Fitting a helical minibinder to the loops of an F5/8 type C domain

A site built from loops poses a mixed chemical problem: its aromatic rings offer surface to cover, while the charged and polar groups between them need new partners when they lose water. The target here was such a site on an F5/8 type C domain-containing protein from Trichomonas vaginalis.

Target sequence: MEFTASSVGCGTGLSNINSYRNNFNFYTSDSPNSWIRADLKGYKLRPISYILQSTRVETDSHFLRRWKLEGIKENGTTVILDNDKYYAFNRREIKEFPLQTNDYFVSFKLTQTGKNSSDANFLQIKVFDFKGELTKM

Starting binder, 92 residues: SRRRRARRRKQLRYFVFEVENAYSNFKEEEPDGDVDDFLRYIKKHKIGEKYRGLFRSPGTQRKSLRLIFELLKKGKKFNKIVDIVFRFLFGN

Backbone model:
């Protein structure tokens, strides 16, 4: 799975997403509607759920609060999988969100649709992952 | 000018955000570390080096970092920290 983002914050990198090898989080610049995109690169997935893990910032939380999730089909069609979602993540919290779809997607886009827990537009996250049926395109 | 003040505030927001992330990593590595340990950590990892131009001197930068450390230790929120440090650096 390859990641892209609307921006990459200074002192961070996309390799921090789902990485076991370091403790750093990924974050964007302070822009409204920041996003992260996961591309399956030669595969498609029928998702049954997605998994998010919040940042590990101890004192000023910058935790994700509001987002939408979109799936992009092989033909380029975009489908909203979760819209106007809210969850009050705590530090380092891992949460799985179920999905209901029979469609296969080649990429997924997570867009922050409201300010984080610190009333800022940084999109900061450690894990963006999926469960489901993976097949070759 | 208004443009210069706005640019400085934006850069300070990014600086404070990077220092916050460094603070989190620092507390995991050195849970009992004090502000002097934190300043060494900042220097070692070159945290916020891109934003050096915000500060009149290395001494002013160090004073700003000490202030941010104490505010983080007290649990102050991001926007409040930015407001306090901006006033310290540039006045009202």
């Amino acid at each position: 799975m390859e990641f892209t983002a609307s921006s990459v914050g200074c002192g961070t990198g996309l390799s921090n997403i789902n990485s076991y090898r370091n403790n750093f989080n990924f974050y964007t610049s302070d822009s409204p509607n920041s996003w992260i995109r996961a591309d399956l690169k030669g595969y498609k997935l029928r998702p049954i759920s997605y998994i998010l893990q919040s940042t590990r910032v101890e004192t000023d939380s910058h935790f994700l609060r509001r987002w939408k999730l979109e799936g992009i089909k092989e033909n380029g069609t975009t489908v909203i999988l979760d819209n106007d979602k809210y969850y009050a993540f705590n530090r380092r919290e891992i949460k799985e969100f179920p999905l209901q779809t029979n469609d296969y997607f080649v990429s997924f886009k997570l867009t922050q649709t409201g300010k984080n827990s610190s009333d800022a537009n940084f999109l900061q996250i450690k894990v963006f992952d999926f469960k489901g049926e993976l097949t070759k395109m | 000018s208004r443009r210069r003040r706005a640019r400085r505030r934006k850069q300070l927001r990014y600086f404070v955000f990077e220092v916050e992330n460094a603070y989190s990593n620092f507390k995991e590595e050195e849970p009992d570390g004090d502000v002097d340990d934190f300043l060494r950590y900042i220097k070692k990892h070159k945290i916020g080096e891109k934003y050096r131009g915000l500060f009149r001197s290395p001494g002013t930068q160090r004073k700003s970092l000490r202030l941010i450390f104490e505010l983080l230790k007290k649990g102050k929120k991001f926007n409040k920290i930015v407001d306090i440090v901006f006033r310290f650096l540039f006045g009202n």

All structures and outcomes were computed from models of the interface, not measured. Each step mutated the running best binder and was compared with it.

Phe78Lys diminished predicted binding. In the binder's fourth helix, Phe78 had rested against target His62 and Phe122; with lysine, the binder could not be placed reliably. A charged chain was probably a poor substitute for a ring beside these aromatics.

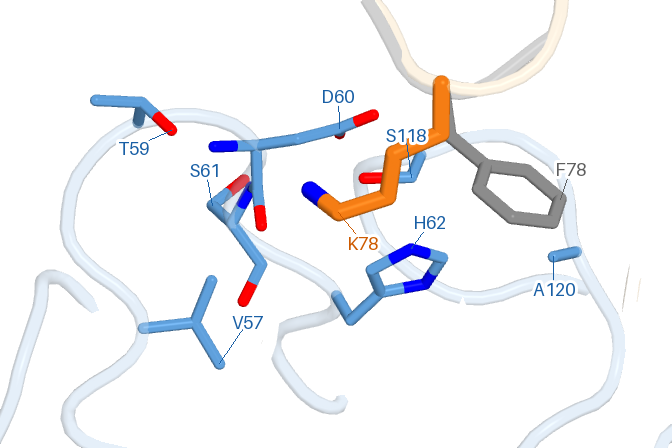
Phe78Lys laid onto the earlier pose near target Ser61 and His62, with the old side chain gray, the new orange and target residues blue. Here and below, any dashes link polar atoms that lie close in one sampled model; a bond that most other predictions lack is treated as absent in the text.

The computed outcome of Tyr14Glu was an improvement, making it the running best. In the first helix, tyrosine had touched target Ser29 and Asp30 and hydrogen-bonded to the Asp30 backbone. Glutamate lay against target Phe122 instead, and binder Asn25 left target Phe24. These contacts did not readily explain the gain.

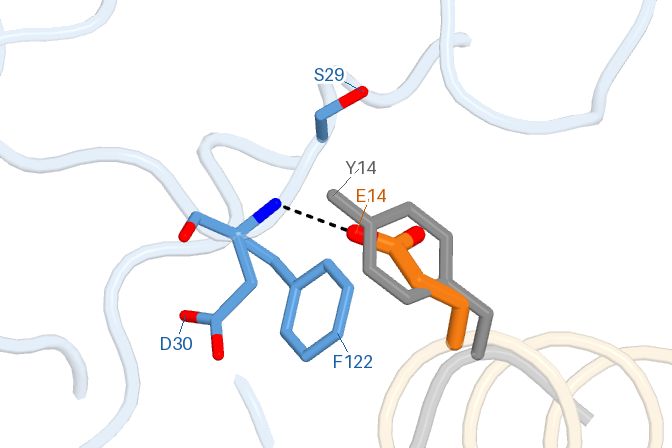
Tyr14Glu beside target Ser29, Asp30 and Phe122.

Carrying Phe17Val, the binder was expected to attach about as firmly, and the mutation was not kept. This first-helix position lost target Gln124 but still reached Tyr27, His62 and Phe122. New hydrogen bonds elsewhere, to target Asn23 and Asn25, may have offset the smaller surface and a lost bond to target Thr59.

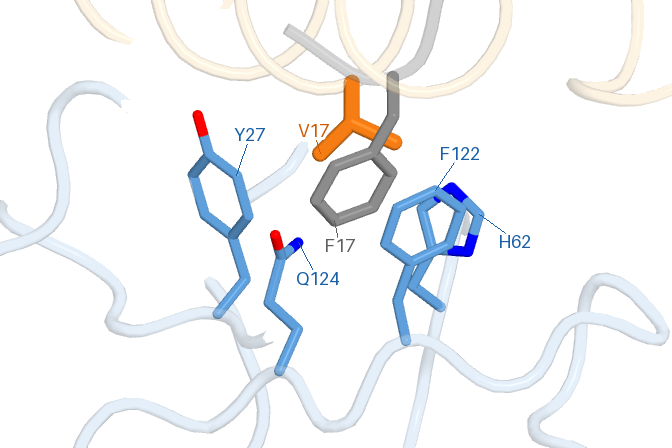
Phe17Val among target Tyr27, His62, Phe122 and Gln124.

Arg13Val was predicted to leave the binder far less able to bind. The first-helix arginine had formed a salt bridge with target Asp30, and the variant had no dependable pose. Valine has neither the charge nor the reach, suggesting that this ion pair was an anchor.

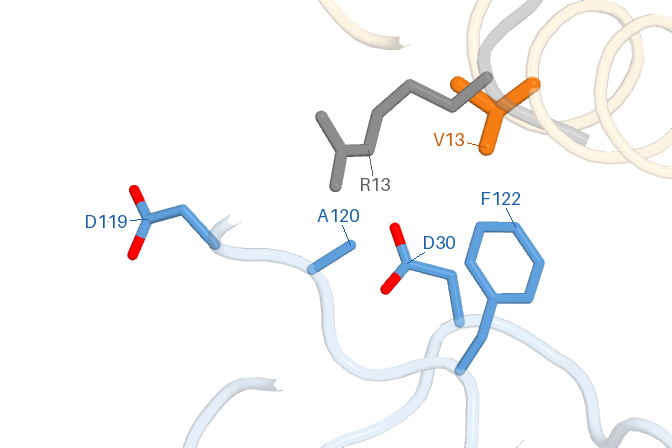
Arg13Val near target Asp30, Asp119 and Phe122.

Asn25Asp was modelled as roughly affinity-neutral and was set aside. A hydrogen bond from the first helix to target Arg56 became a salt bridge. The cost of taking water from a charge may have cancelled the added attraction.

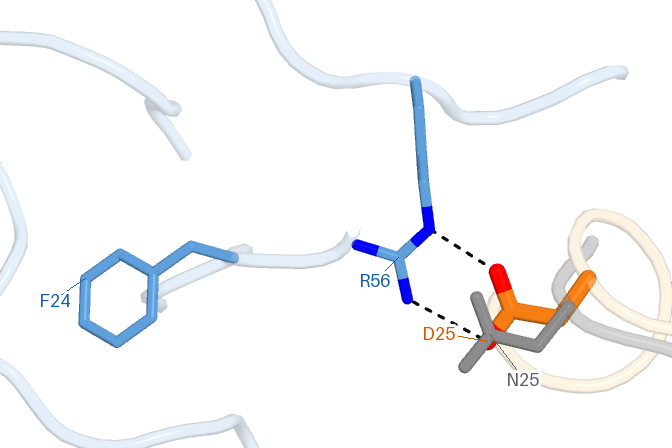
Asn25Asp beside target Phe24 and Arg56.

Leu72Val roughly preserved predicted binding, so leucine stayed. Both side chains reached target Thr59 from the third helix, apparently serving about equally well, although binder Tyr23 lost its contact with that threonine.

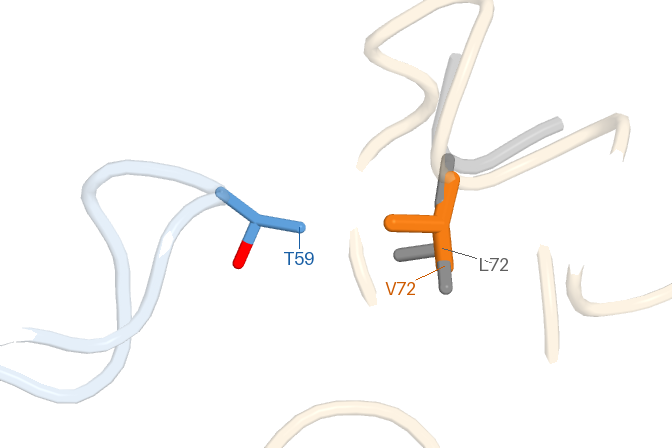
Leu72Val next to target Thr59.

For Tyr23Phe/Asn79Val, the computed outcome was a loss. The first-helix ring shifted from target Thr59 to Glu58, and binder Glu20 lost its bond to Thr59. In the fourth helix, Asn79 had hydrogen-bonded to the backbone of target Ser118, whereas valine only grazed Ser118 and Asp119. Both mutations removed a polar group, and either could have been responsible.

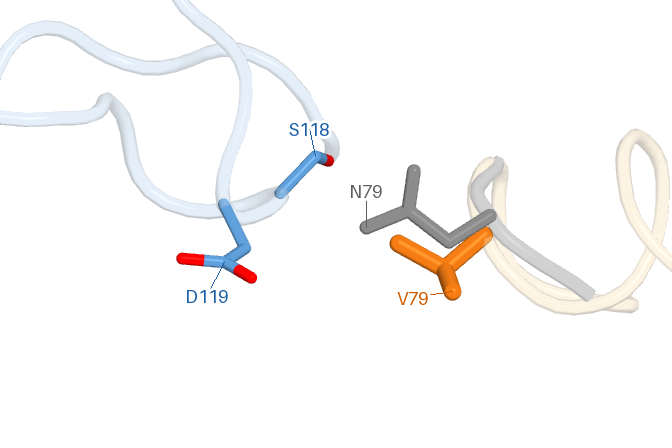
Asn79Val near target Ser118 and Asp119.

With Ser24Thr, the binder was expected to hold about as firmly, and serine stayed. Threonine kept the first helix's contacts with target Val57 and Glu58, including a backbone hydrogen bond, and added Arg56. Binder Glu20 and Tyr23 lost interactions with target Thr59, perhaps balancing the extra methyl group's contribution.

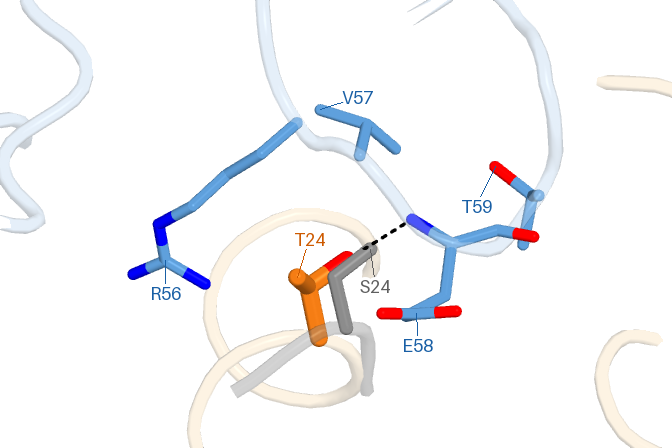
Ser24Thr along target Arg56, Val57, Glu58 and Thr59.

Asn21Gln was predicted to leave the binder better able to bind, and it joined the running best. This first-helix residue still lay against target Tyr27 but lost its hydrogen bond to Gln124. The longer amide may have fitted the ring better, though the contacts alone did not show why.

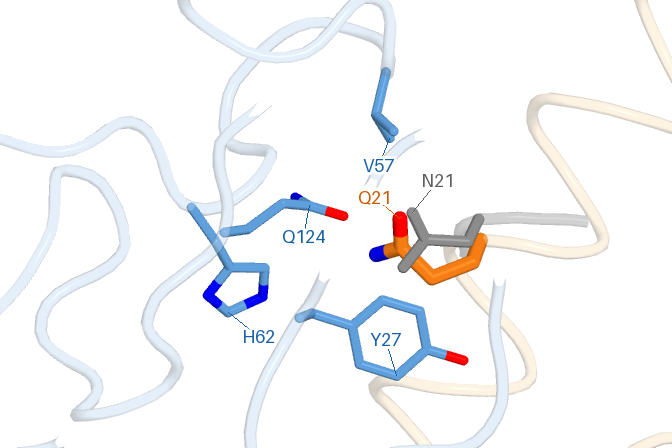
Asn21Gln beside target Tyr27 and Gln124.

Phe17Leu was modelled as affinity-reducing. Leucine met the same target residues as phenylalanine: Tyr27, His62 and Phe122. The contacts left the loss unexplained, and since valine had been tolerated earlier, a simple need for an aromatic ring seemed unlikely.

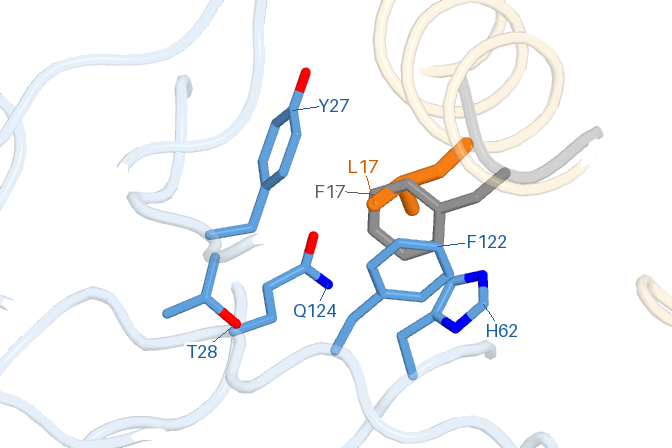
Phe17Leu among target Tyr27, His62 and Phe122.

Glu14Met diminished predicted binding. Methionine kept target Phe122 and added Ser29, but binder Lys10 lost its hydrogen bond to the backbone of target Asp30. Glutamate may have helped position that lysine, one helical turn away, through charge attraction.

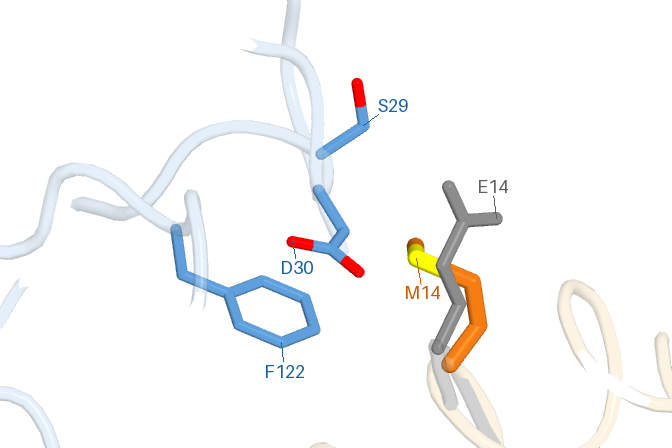
Glu14Met beside target Ser29, Asp30 and Phe122.

The computed result of Glu20Asn was a loss. The shorter, neutral side chain hydrogen-bonded from the first helix to target Ser61 instead of His62, suggesting that a carboxylate reaching the histidine was worth more. Binder Lys10 also lost its bond to target Asp30, and binder Lys50 its contact with target Cys10.

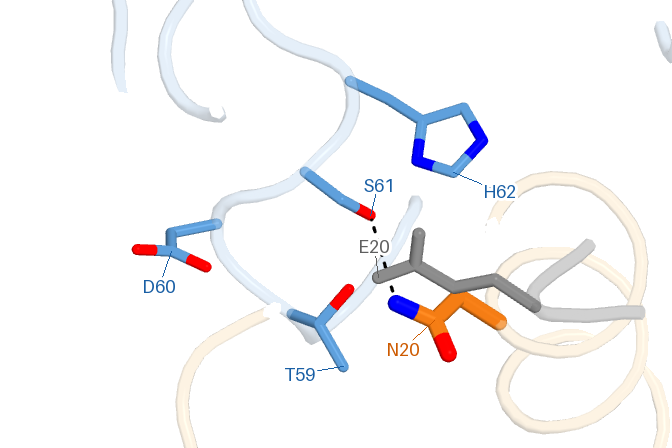
Glu20Asn near target Ser61 and His62.

Carrying Phe17Asn/Gln21Asn, the binder was expected to attach less firmly. Position 17 kept target Phe122 but traded Tyr27 and His62 for a hydrogen bond to Gln124. Binder Asn21 stayed on target Tyr27 and bonded to target Asn25 and Gln124. The added hydrogen bonds apparently did not repay the lost packing, though this step could not separate the mutations.

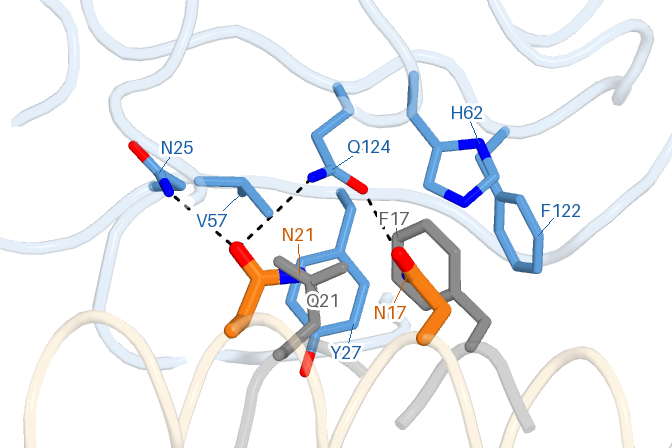
Phe17Asn/Gln21Asn among target Asn25, Tyr27, Phe122 and Gln124.

Phe17Tyr was predicted to leave the binder less able to bind. The ring kept its aromatic neighbors and gained a hydrogen bond to target Gln124, while binder Glu14 left target Phe122 and binder Lys50 moved from target Cys10 to the Gly9 backbone. Accommodating the hydroxyl may have disturbed the surrounding fit.

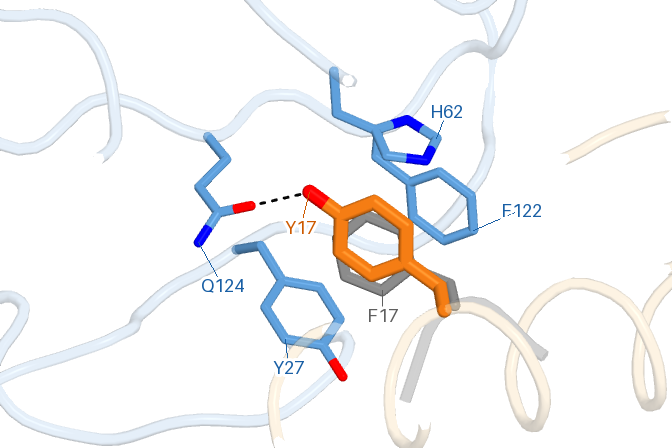
Phe17Tyr among target Tyr27, His62, Phe122 and Gln124.

Lys50Pro was modelled as affinity-enhancing and was carried forward. This binder loop position touched target Cys10 before and after. Elsewhere, binder Glu14 gained a hydrogen bond to the target Asp30 backbone, and binder Glu18 bonded to target Tyr27 and the Cys10 backbone, although binder Glu28 lost a salt bridge to target Arg56. Proline restricts the backbone and may have steadied the loop.

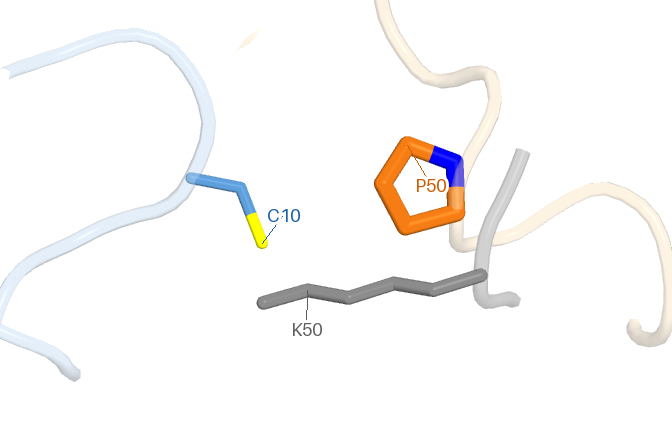
Lys50Pro next to target Cys10.

Phe17Asn/Tyr51Phe enhanced predicted binding and became the running best. Binder Asn17 kept target Tyr27 and Phe122 but lost His62, while loop residue 51 stayed against target Cys10 without its hydroxyl. Binder Glu18 gave up its new hydrogen bonds and touched target Gly11. A less polar ring may have suited the cysteine, but neither mutation was tested alone, so neither could take the credit.

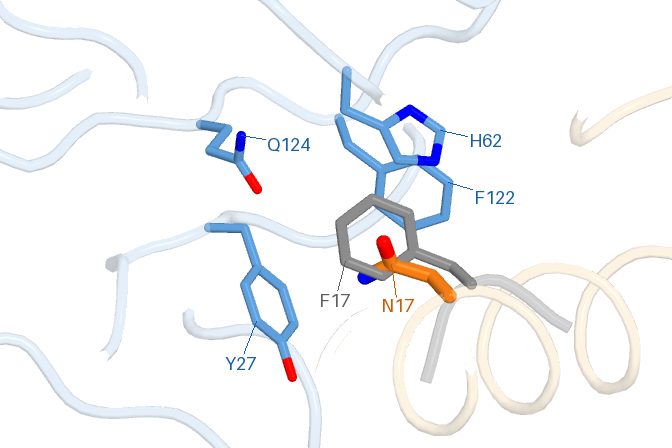
Phe17Asn among target Tyr27, His62, Phe122 and Gln124.

The computed outcome of Gln21Asn was a loss. Glutamine had by now formed a hydrogen bond to target Gln124; asparagine bonded to target Asn25 instead. Both touched target Tyr27, but binder Asn17 lost that ring. Here too, the longer amide appeared to fit better.

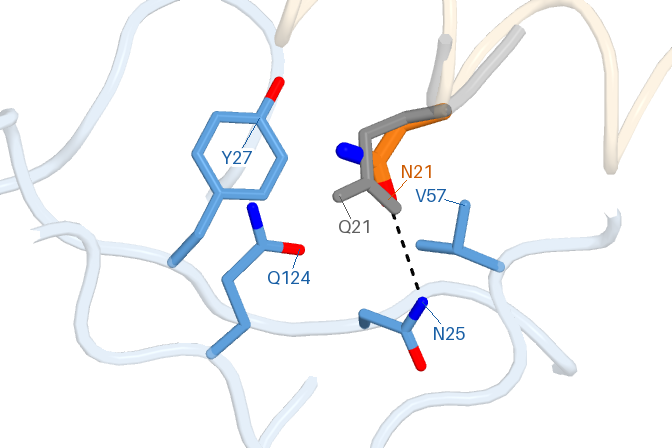
Gln21Asn beside target Asn25, Tyr27 and Gln124.

The overall best design carried Tyr14Glu/Phe17Asn/Asn21Gln/Lys50Pro/Tyr51Phe. It was predicted to bind far better than the start, with a confidently modelled interface.

Final sequence: SRRRRARRRKQLREFVNEVEQAYSNFKEEEPDGDVDDFLRYIKKHKIGEPFRGLFRSPGTQRKSLRLIFELLKKGKKFNKIVDIVFRFLFGN

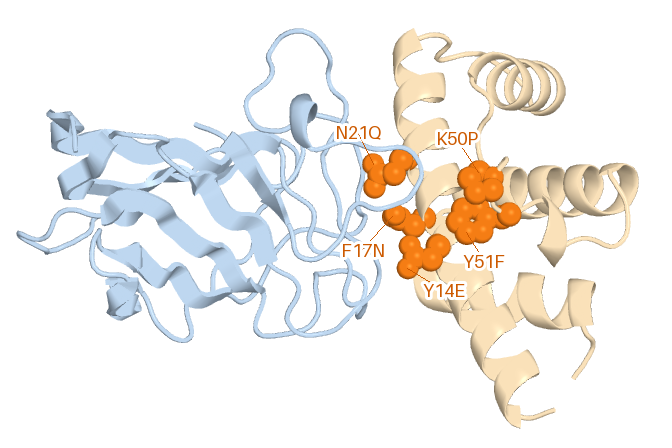
The whole final complex, with the target pale blue, the binder pale orange and side chains that differ from the start as orange spheres.

The predictions favored a largely polar first helix on the binder: arginine at 13 to pair with target Asp30, glutamate at 14 against Ser29 and Phe122, glutamate at 20 to reach His62, and glutamine at 21 over Tyr27. Beyond that helix, they favored phenylalanine at 78 against target His62 and Phe122, and proline at 50 in the loop near target Cys10. Binder Asn17 with Phe51, and Asn79 bonding to the target backbone, had support only from paired mutations.

The predictions disfavored removing the charged side chains at binder positions 13, 14 and 20, placing lysine at 78, shortening the amide at 21, and putting leucine or tyrosine at 17. Conservative changes at 24, 25 and 72 made little difference, and an extra hydrogen bond or salt bridge was not in itself a sign of better predicted binding.